# A nanobody against an archaeal DUF2096 domain-containing protein

Target sequence: MSSYENVWRALAELITEFRRRNLGIPPQVMDDLRSAKTLIEVLKLDPSVVETTERIEGYLRNVESYLLPVVQNEFEPSAAEEWMRRVEEAWRVLPRAREAPIRFVPGLPRGQHWVRIRVEELLNVDEVGEMAEEEGVSWRIEEDGYVLVYGEGTKVKSLIKRIAKKLRNEGEAV

Starting nanobody: QVQLQESGGGLVQAGGSLRLSCAASGSISSINSMGWYRQAPGKQREFVAISNDTYEYYAGSVKGRFTISRDNAKNTVYLQMNSLEPEDTAVYYCNVFASYVLYWGQGTQVTVSA

Structure prediction before any mutation:
């Protein structure tokens, strides 16, 4: 479970409270929140990408750097203190040591990038296969039901980001 | 602990300009954002501008007239105020958000005469 999702959720809930209070939210804050969510989904699919964690943190920090000063100024002191504590606690559980991916996939050419994707109700094998073919990425169904995607690193990363955006849009209630 | 020192306030004629500065000192490990608020007599303190590592955001009433900027090497935030109007008269407070604490300065008075 990505603990960045907990931070994201706390900030999204705070944004809902801003709307209830009729407080303004800059478009850039919403853009950063969406970018963070996309990268959180990327991280779930490919936990080995360290650069993604730095970018997630940057986006979430930008969001809170607007929201929390406004909370301090606009909210009742006890409510402001509660929100500050909630956001800080969400960060405090970060990050867990990454689960090791499967280190070796038999039969792949040396130097290829690969990701194993668990298909679920919101994403099916046919959709993954079609997107992989469009991106020039090879794919196959593994014996355990996962879909393995593999190929040139930049193409695989592009595919994963595309899948993550689809999952973000289909799973997002806000 | 973090100490904030504002400077640059004063009396100015309508249409004039002022530049406020706020230097942060003390035990600062990292600063997430710096900003400006203001409070006119008899009113609640209101947001003016904020700067983080990525963007600046302004209250609608000052957008296009005020510019926030930062010198991260000096932990200093500036507010360039142009085309000042009498309704800009207020005590201006800087703030710093760092390590989940919001620090406030003592304020500096800006008075804009007609």
């Amino acid at each position: 479970m990505s603990s960045y999702e907990n931070v994201w959720r706390a900030l999204a809930e705070l944004i809902t409270e801003f709307r209830r209070r009729n407080l303004g939210i800059p478009p850039q804050v919403m853009d950063d929140l969406r970018s963070a969510k996309t990268l959180i989904e990327v991280l779930k699919l490919d936990p080995s990408v360290v650069e993604t964690t730095e970018r997630i943190e940057g986006y979430l920090r930008n969001v809170e750097s607007y929201l929390l000063p406004v909370v301090q100024n606009e909210f009742e002191p006890s409510a402001a203190e509660e929100w500050m504590r909630r956001v800080e606690e969400a960060w405090r559980v970060l990050p867990r040591a990454r689960e090791a991916p499967i280190r070796f996939v038999p039969g792949l050419p040396r130097g290829q990038h690969w990701v194993r994707i668990r298909v679920e109700e919101l994403l099916n094998v046919d959709e993954v296969g079609e997107m992989a073919e469009e991106e020039g990425v090879s794919w196959r169904i593994e014996e355990d039901g996962y879909v393995l995607v593999y190929g040139e690193g930049t193409k695989v990363k592009s595919l994963i980001k595309r899948i993550a955006k689809k999952l973000r849009n289909e799973g997002e209630a806000v | 602990q973090v100490q904030l020192q504002e400077s640059g306030g004063g009396l100015v004629q309508a249409g004039g300009s002022l530049r406020l500065s706020c230097a942060a000192s003390g035990s600062i490990s990292s600063i997430n954002s710096m900003g400006w608020y203001r409070q006119a007599p008899g009113k609640q303190r209101e947001f003016v501008a904020i700067s983080n590592d990525t963007y600046e955001y302004y209250a609608g009433s000052v957008k296009g007239r005020f510019t926030i900027s930062r010198d991260n090497a000096k932990n200093t935030v500036y507010l360039q105020m142009n085309s000042l109007e009498p309704e800009d008269t207020a005590v201006y407070y800087c703030n710093v958000f760092a390590s989940y604490v919001l620090y406030w300065g003592q304020g500096t008075q800006v008075t804009v005469s007609a």

Numbering is sequential along each chain, not by an antibody scheme. The site is largely helical, centred on target Asn62, Ser65, Tyr66 and Pro69. The binder's CDR1 touches Ser65, CDR2 covers this centre and reaches Pro26, CDR3 extends toward Glu88 and Trp91, and the framework meets Asn73.

All structures and binding effects here are computed estimates that only experiments could confirm. Each mutant is built on, and compared with, the best design so far, called the parent.

## CDR2 and CDR3 along the central helix

Asp53 to Lys with Tyr57 to Arg sharply lowers the binder's predicted affinity. In the parent, Asp53 has no stable contact, while Tyr57 rests against target Pro26 and Tyr66. The mutant cannot be placed reliably. Trading a ring for a charge beside that nonpolar patch may be costly, but the mutations cannot be separated.

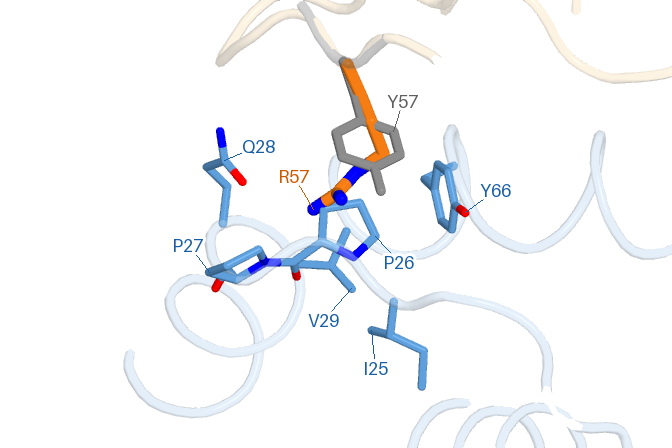
Tyr57 to Arg, overlaid on the parent's pose, with the old side chain gray, the new one orange, and target residues including Pro26 and Tyr66 blue. The close-ups each come from a single predicted structure, whose polar contacts are dashed; the text follows the consensus of the predictions, so the two can differ.

In the mutant combining Asp53 to Asn and Phe97 to Leu, the modelled interaction is strengthened. Position 53 still lacks a lasting contact. In CDR3, Phe97 touches target Leu68, Pro69 and Met84, whereas Leu97 keeps only Leu68.

Elsewhere, binder Asn32 gains a hydrogen bond to the backbone of target Arg61, Tyr55 gains one to target Asp32, and Tyr37 meets target Pro69. Binder Ser33 loses its bond to the target Ser65 backbone, and Tyr100 loses its bond to target Glu64 and its contact with Leu68. The smaller leucine may let the interface settle differently, though removing the Asp53 charge could also contribute. This mutant becomes the parent.

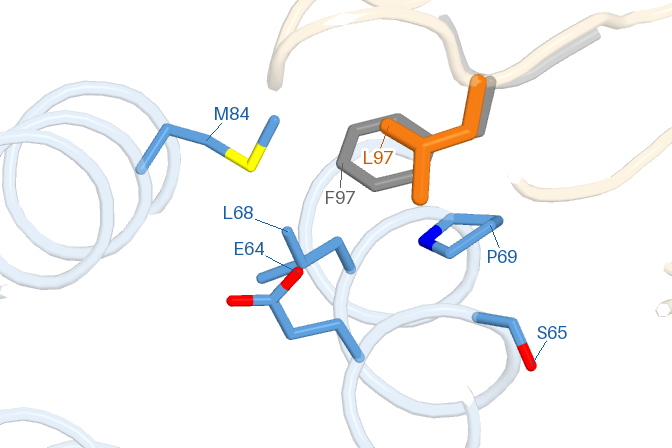
Phe97 to Leu, beside target Leu68, Pro69 and Met84.

## Around target Arg61, Asn62 and Ser65

There is reason to expect that Asn52 to Gln makes binding much weaker. In CDR2, Asn52 lies against target Ser65 and hydrogen-bonds to it, while the mutant has no dependable pose. Glutamine offers the same amide on a longer chain, so exact reach seems to matter. Asn52 stays.

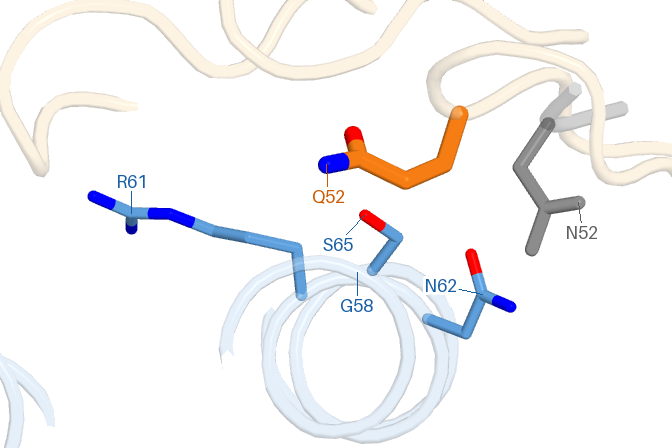
Asn52 to Gln, near target Arg61, Asn62 and Ser65.

With Asn32 to His and Asn95 to Asp, predicted affinity sinks far below the parent's. Asn32 in CDR1 touches target Arg61 and bonds to its backbone, and Asn95 in CDR3 only grazes target Pro69. No convincing complex emerges. A poorly fitting imidazole or a carboxylate near the nonpolar proline could be responsible.

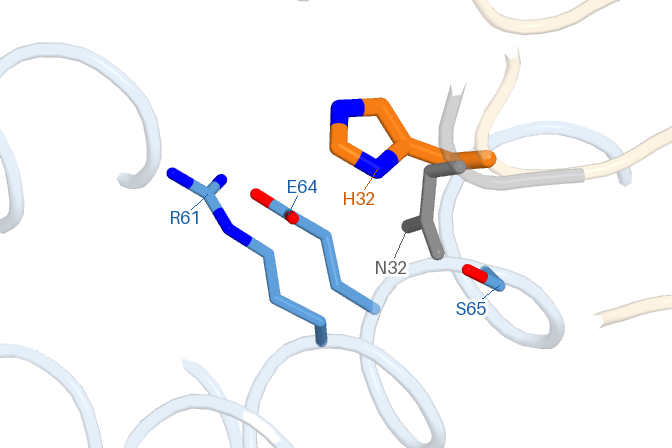
Asn32 to His, near target Arg61, Glu64 and Ser65.

Per the model, Thr54 to Asn with Tyr100 to Arg probably impairs recognition of the target. The hydrogen bond from CDR2 Thr54 to target Asn62 fades to a glancing contact. In CDR3, Tyr100 lies on target Glu88 and Trp91; Arg100 touches Glu64 and Trp91 but brings its positive charge close to target Arg61. Binder Asn32 and Tyr55 also lose their hydrogen bonds. Repulsion and lost polar contacts plausibly add up, and the parent stands.

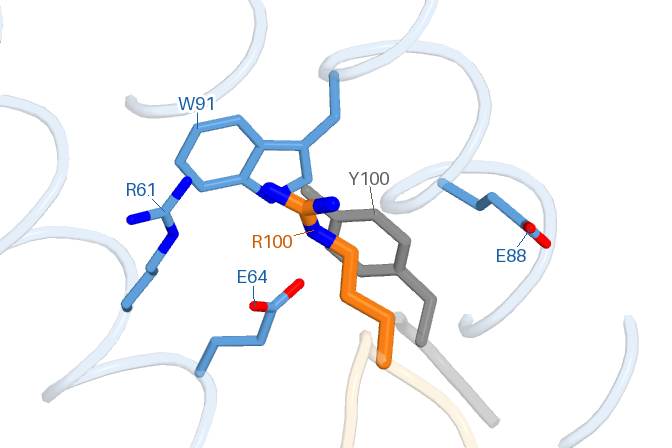
Tyr100 to Arg, among target Arg61, Glu64, Glu88 and Trp91.

## The patch at target Pro26 and Tyr66

Asn52 to Tyr with Tyr57 to Ala greatly lowers computed affinity. The pair removes both the amide that bonds to target Ser65 and the ring that covers target Pro26, Val29 and Tyr66. The new contacts are uncertain, but crowding at position 52 and a gap at 57 are reasonable suspects.

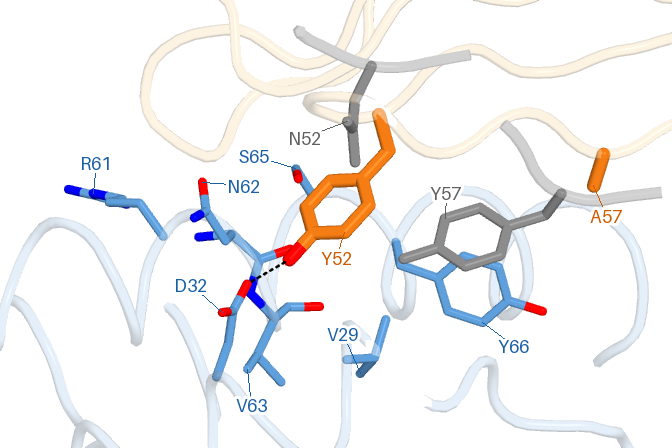
Asn52 to Tyr and Tyr57 to Ala, with target Val29, Asn62, Ser65 and Tyr66.

In the mutant carrying Tyr57 to Phe and Ala98 to Ile, the predicted interaction is strengthened. Phe57 keeps target Pro26 and Tyr66 but no longer reaches Val29, suggesting that the hydroxyl is dispensable. Neither residue at CDR3 position 98 steadily touches the target, and binder Leu102 loses contact with target Met84. These contacts do not explain the gain. Both mutations pass into the new parent.

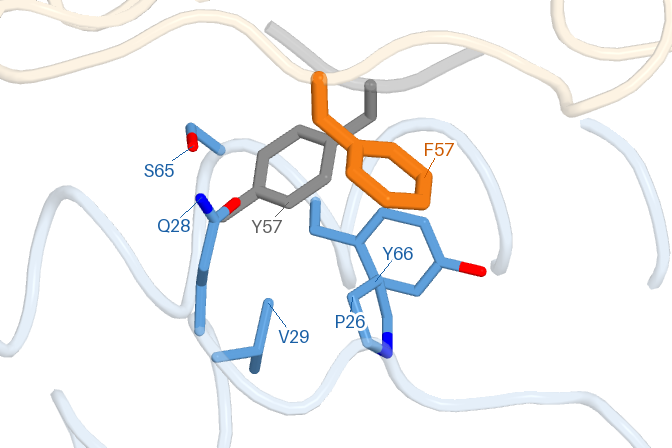
Tyr57 to Phe, beside target Pro26, Val29 and Tyr66.

## The helix face from target Arg61 to Gln72

Ser33 to Thr is expected to make binding much weaker. Ser33 in CDR1 sits directly against target Ser65, and the mutant finds no trustworthy placement. Threonine keeps the hydroxyl and adds only a methyl group, so there may be no room for a branch here.

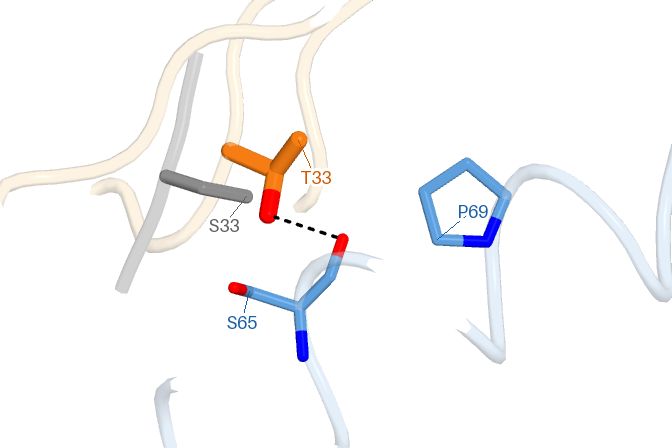
Ser33 to Thr, near target Ser65 and Pro69.

With Tyr100 to Phe and Leu102 to Met, modelled affinity falls below the parent's. Either ring at 100 touches target Val87, Glu88 and Trp91, and either chain at 102 touches target Pro69 and Gln72. Binder Asn32 even adds a contact with target Ser65. The contacts leave the decline unexplained, and neither CDR3 mutation is kept.

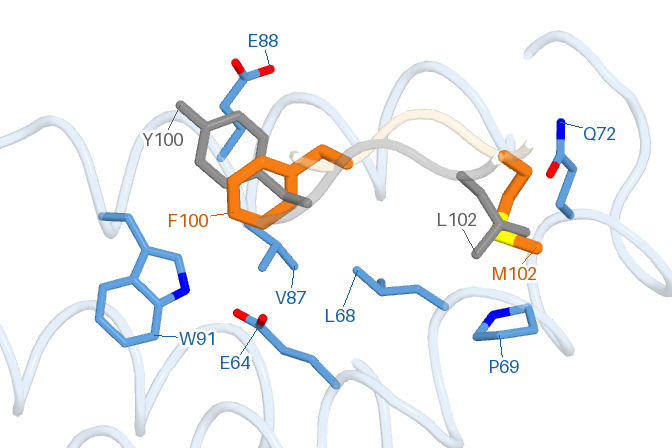
Tyr100 to Phe and Leu102 to Met, with target Pro69, Gln72, Glu88 and Trp91.

Per the model, Ile50 to Leu with Leu102 to Tyr probably impairs recognition severely. Both original residues lean on target Pro69, from CDR2 and CDR3 respectively, and Leu102 also meets target Gln72. The mutant's binding mode is unresolved. Shifted branching or a bulky ring could spoil the fit around the proline.

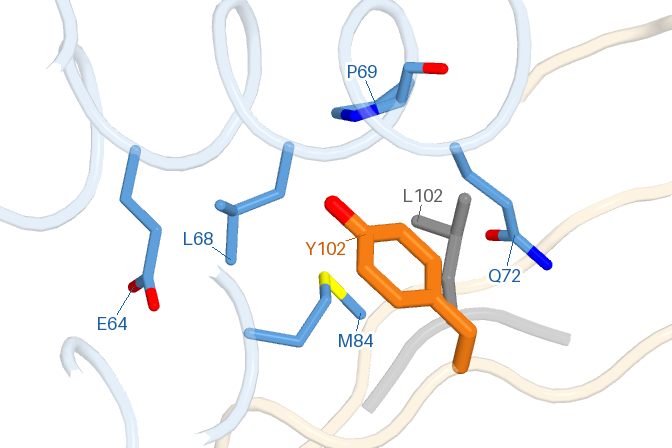
Leu102 to Tyr, near target Leu68, Pro69, Gln72 and Met84.

Ser33 to Phe with Ser99 to Gly steeply lowers predicted affinity. In the parent, Ser33 contacts target Ser65, and Ser99 in CDR3 just brushes target Arg61. No reliable pose remains. A clash at 33 would agree with the threonine result, although glycine may also loosen CDR3.

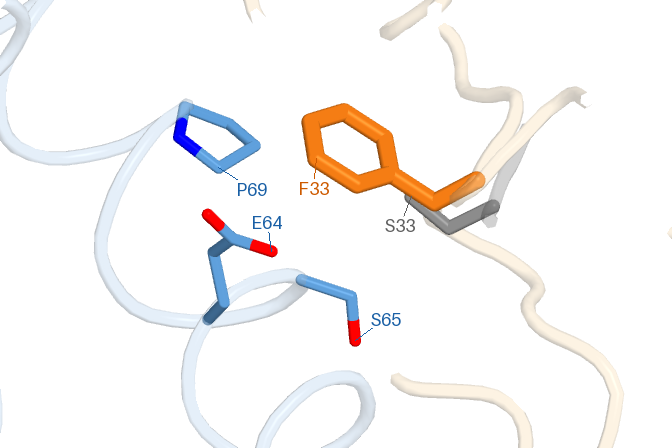
Ser33 to Phe, near target Glu64, Ser65 and Pro69.

In the mutant pairing Ser33 to Leu with Asn52 to Gln, the computed interaction is greatly weakened. The binder adopts a different pose in which both positions leave target Ser65: Leu33 skims target Arg61, and Gln52 hydrogen-bonds to target Arg96. The longer side chains apparently do not fit the original arrangement, and the new bond does not make up for it.

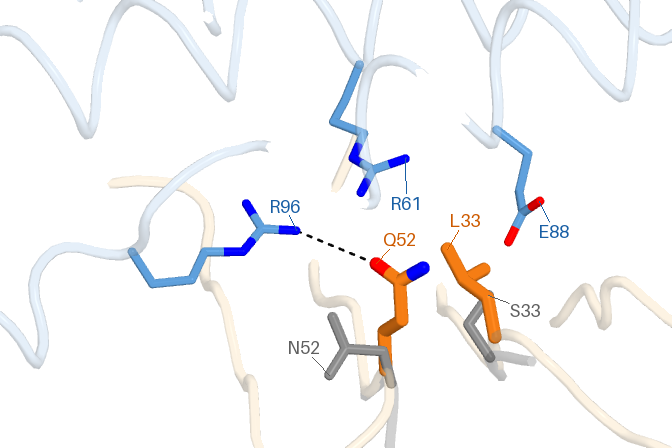
Asn52 to Gln and Ser33 to Leu, with the parent overlaid on the mutant's pose near target Arg61, Glu88 and Arg96.

There is reason to expect that Asn32 to Asp with Leu102 to Phe makes binding far weaker. Asn32 touches target Arg61, while Leu102 touches target Pro69 and Gln72. Aspartate could in principle pair with the arginine, but there is no credible pose to support that. An aromatic residue at 102 again accompanies a large loss, though again alongside another mutation.

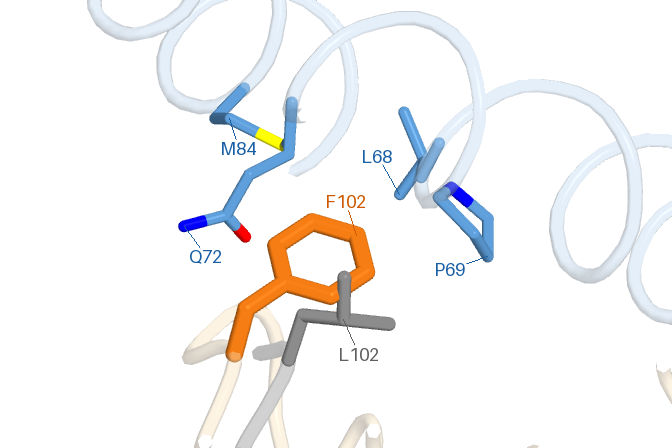
Leu102 to Phe, beside target Leu68, Pro69, Gln72 and Met84.

## CDR2 near target Asp32 and Asn62

With Tyr55 to Glu, predicted affinity stays about level with the parent's. Tyr55 lies against target Gln28, Asp32 and Asn62 and hydrogen-bonds to Asp32. Glu55 instead places a negative charge near that aspartate, and binder Thr54 loses its bond to target Asn62. New contacts may compensate: binder Phe47 and Ile50 meet target Tyr66, and binder Asn32 meets target Ser65. The parent is retained.

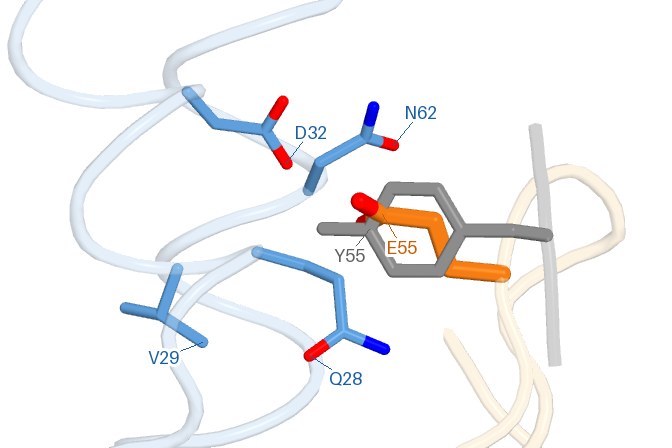
Tyr55 to Glu, among target Gln28, Val29, Asp32 and Asn62.

Per the model, Thr54 to Gly with Tyr55 to Phe probably impairs recognition badly. The hydroxyls that bond to target Asn62 and Asp32 both disappear, and the complex cannot be modelled with confidence. Since the Glu55 mutant tolerates losing the same bonds, added loop flexibility from glycine may be part of the cause.

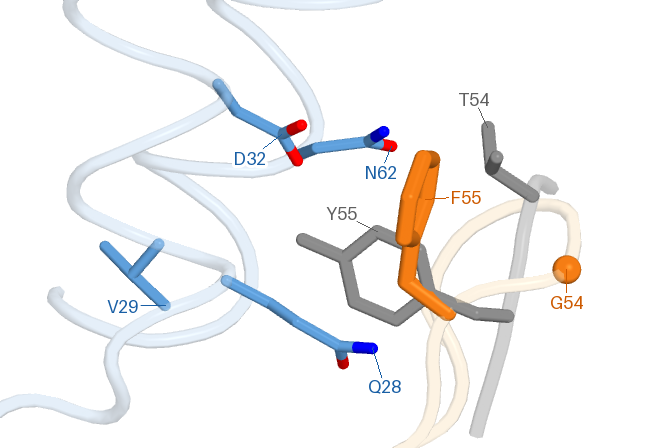
Tyr55 to Phe and Thr54 to Gly, near target Gln28, Asp32 and Asn62.

Tyr55 to Ser with Leu97 to Glu drastically lowers expected affinity. Serine lacks the ring that spans target Gln28, Asp32 and Asn62, and glutamate puts a charge where leucine meets target Leu68. The pose is undetermined, but burying a carboxylate against that hydrophobic residue would probably be costly.

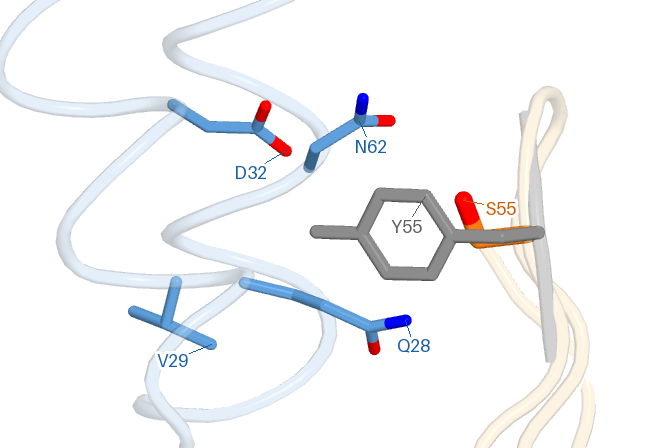
Tyr55 to Ser, overlaid on the parent's pose near target Gln28, Val29, Asp32 and Asn62.

In the mutant with Asn32 to Asp and Asn53 to Glu, the modelled interaction is much weakened. The parent's Asn32 rests on target Arg61, and its Asn53 scarcely reaches target Asn62. The mutant has no clear placement. Extra negative charge near target Glu64 and Asp32 may hurt, though the tolerated Glu55 suggests that any such penalty depends on position.

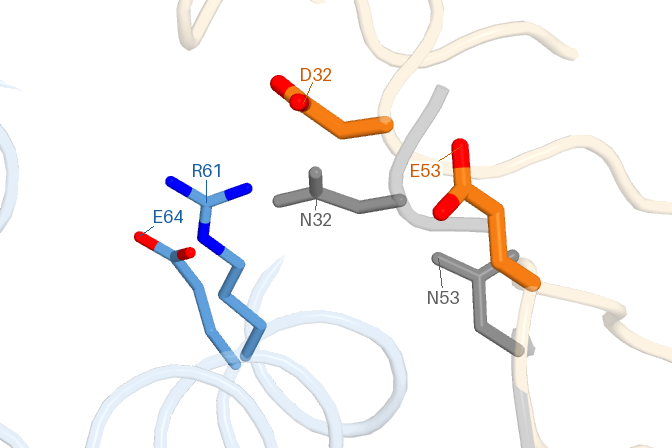
Asn32 to Asp and Asn53 to Glu, with target Arg61 and Glu64.

There is reason to expect that Tyr55 to Trp makes binding much stronger. Trp55 keeps the contacts with target Gln28 and Asn62, shifts its packing from Asp32 to Val29, and still hydrogen-bonds to Asp32. In the framework, Tyr37 gains a hydrogen bond to the backbone of target Val70, and Phe47 meets target Tyr66. Indole plausibly suits this spot because it combines a broader nonpolar face with an NH donor. The mutation is kept.

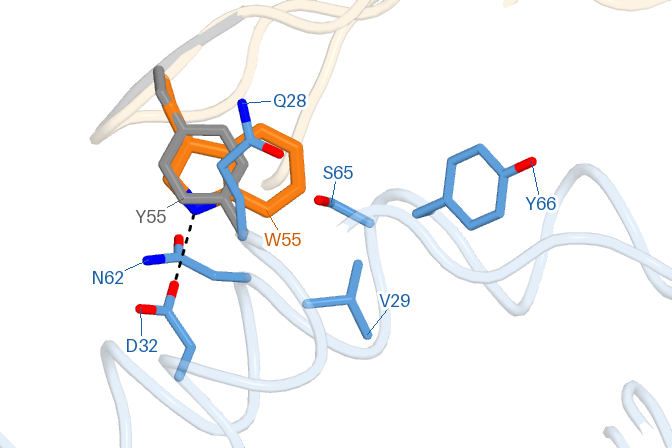
Tyr55 to Trp, with the parent overlaid on the mutant's pose near target Gln28, Val29, Asp32 and Asn62.

## The whole interface

The best design carries Asp53 to Asn, Tyr55 to Trp, Tyr57 to Phe, Phe97 to Leu and Ala98 to Ile. It is predicted to bind far better than the starting nanobody, with a confidently modelled interface.

Final sequence: QVQLQESGGGLVQAGGSLRLSCAASGSISSINSMGWYRQAPGKQREFVAISNNTWEFYAGSVKGRFTISRDNAKNTVYLQMNSLEPEDTAVYYCNVLISYVLYWGQGTQVTVSA

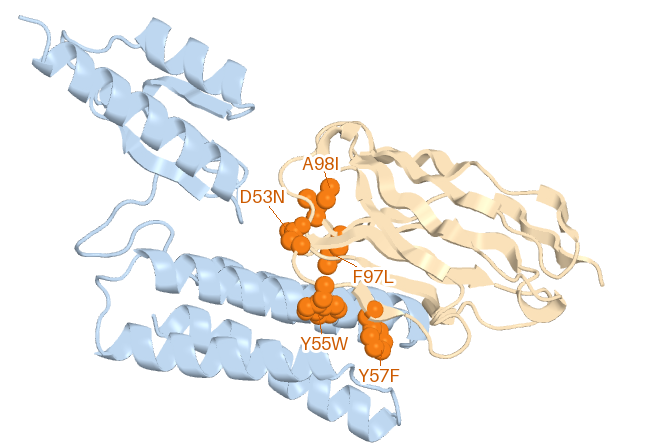
The final complex, with the target pale blue, the binder pale orange, and side chains that differ from the start as orange spheres.

The predictions favor small polar binder residues against target Ser65: serine at 33 and asparagine at 52, where even an extra carbon is costly. Farther along CDR2 they favor rings. Tryptophan at 55, covering target Val29 and bonding to Asp32, is the only gain traced to a single mutation, while phenylalanine at 57 lies on target Pro26 and Tyr66.

In CDR3, the favored design sets Leu97 and Leu102 against target Leu68 and Pro69 respectively, and Tyr100 bonds to target Glu88, although these preferences rest on paired mutations. Binder Asn32 touches target Arg61, and Thr54 bonds to target Asn62. Framework Tyr37, Arg45 and Trp104, never varied, bond to target Val70, Asn73 and Gln72 respectively.

The predictions argue most clearly against enlarging binder positions 33 or 52. More tentatively, they disfavor losing the ring at 57, adding a ring at 102, placing an acid at 32 or 97, and bringing a positive charge at 100 close to target Arg61.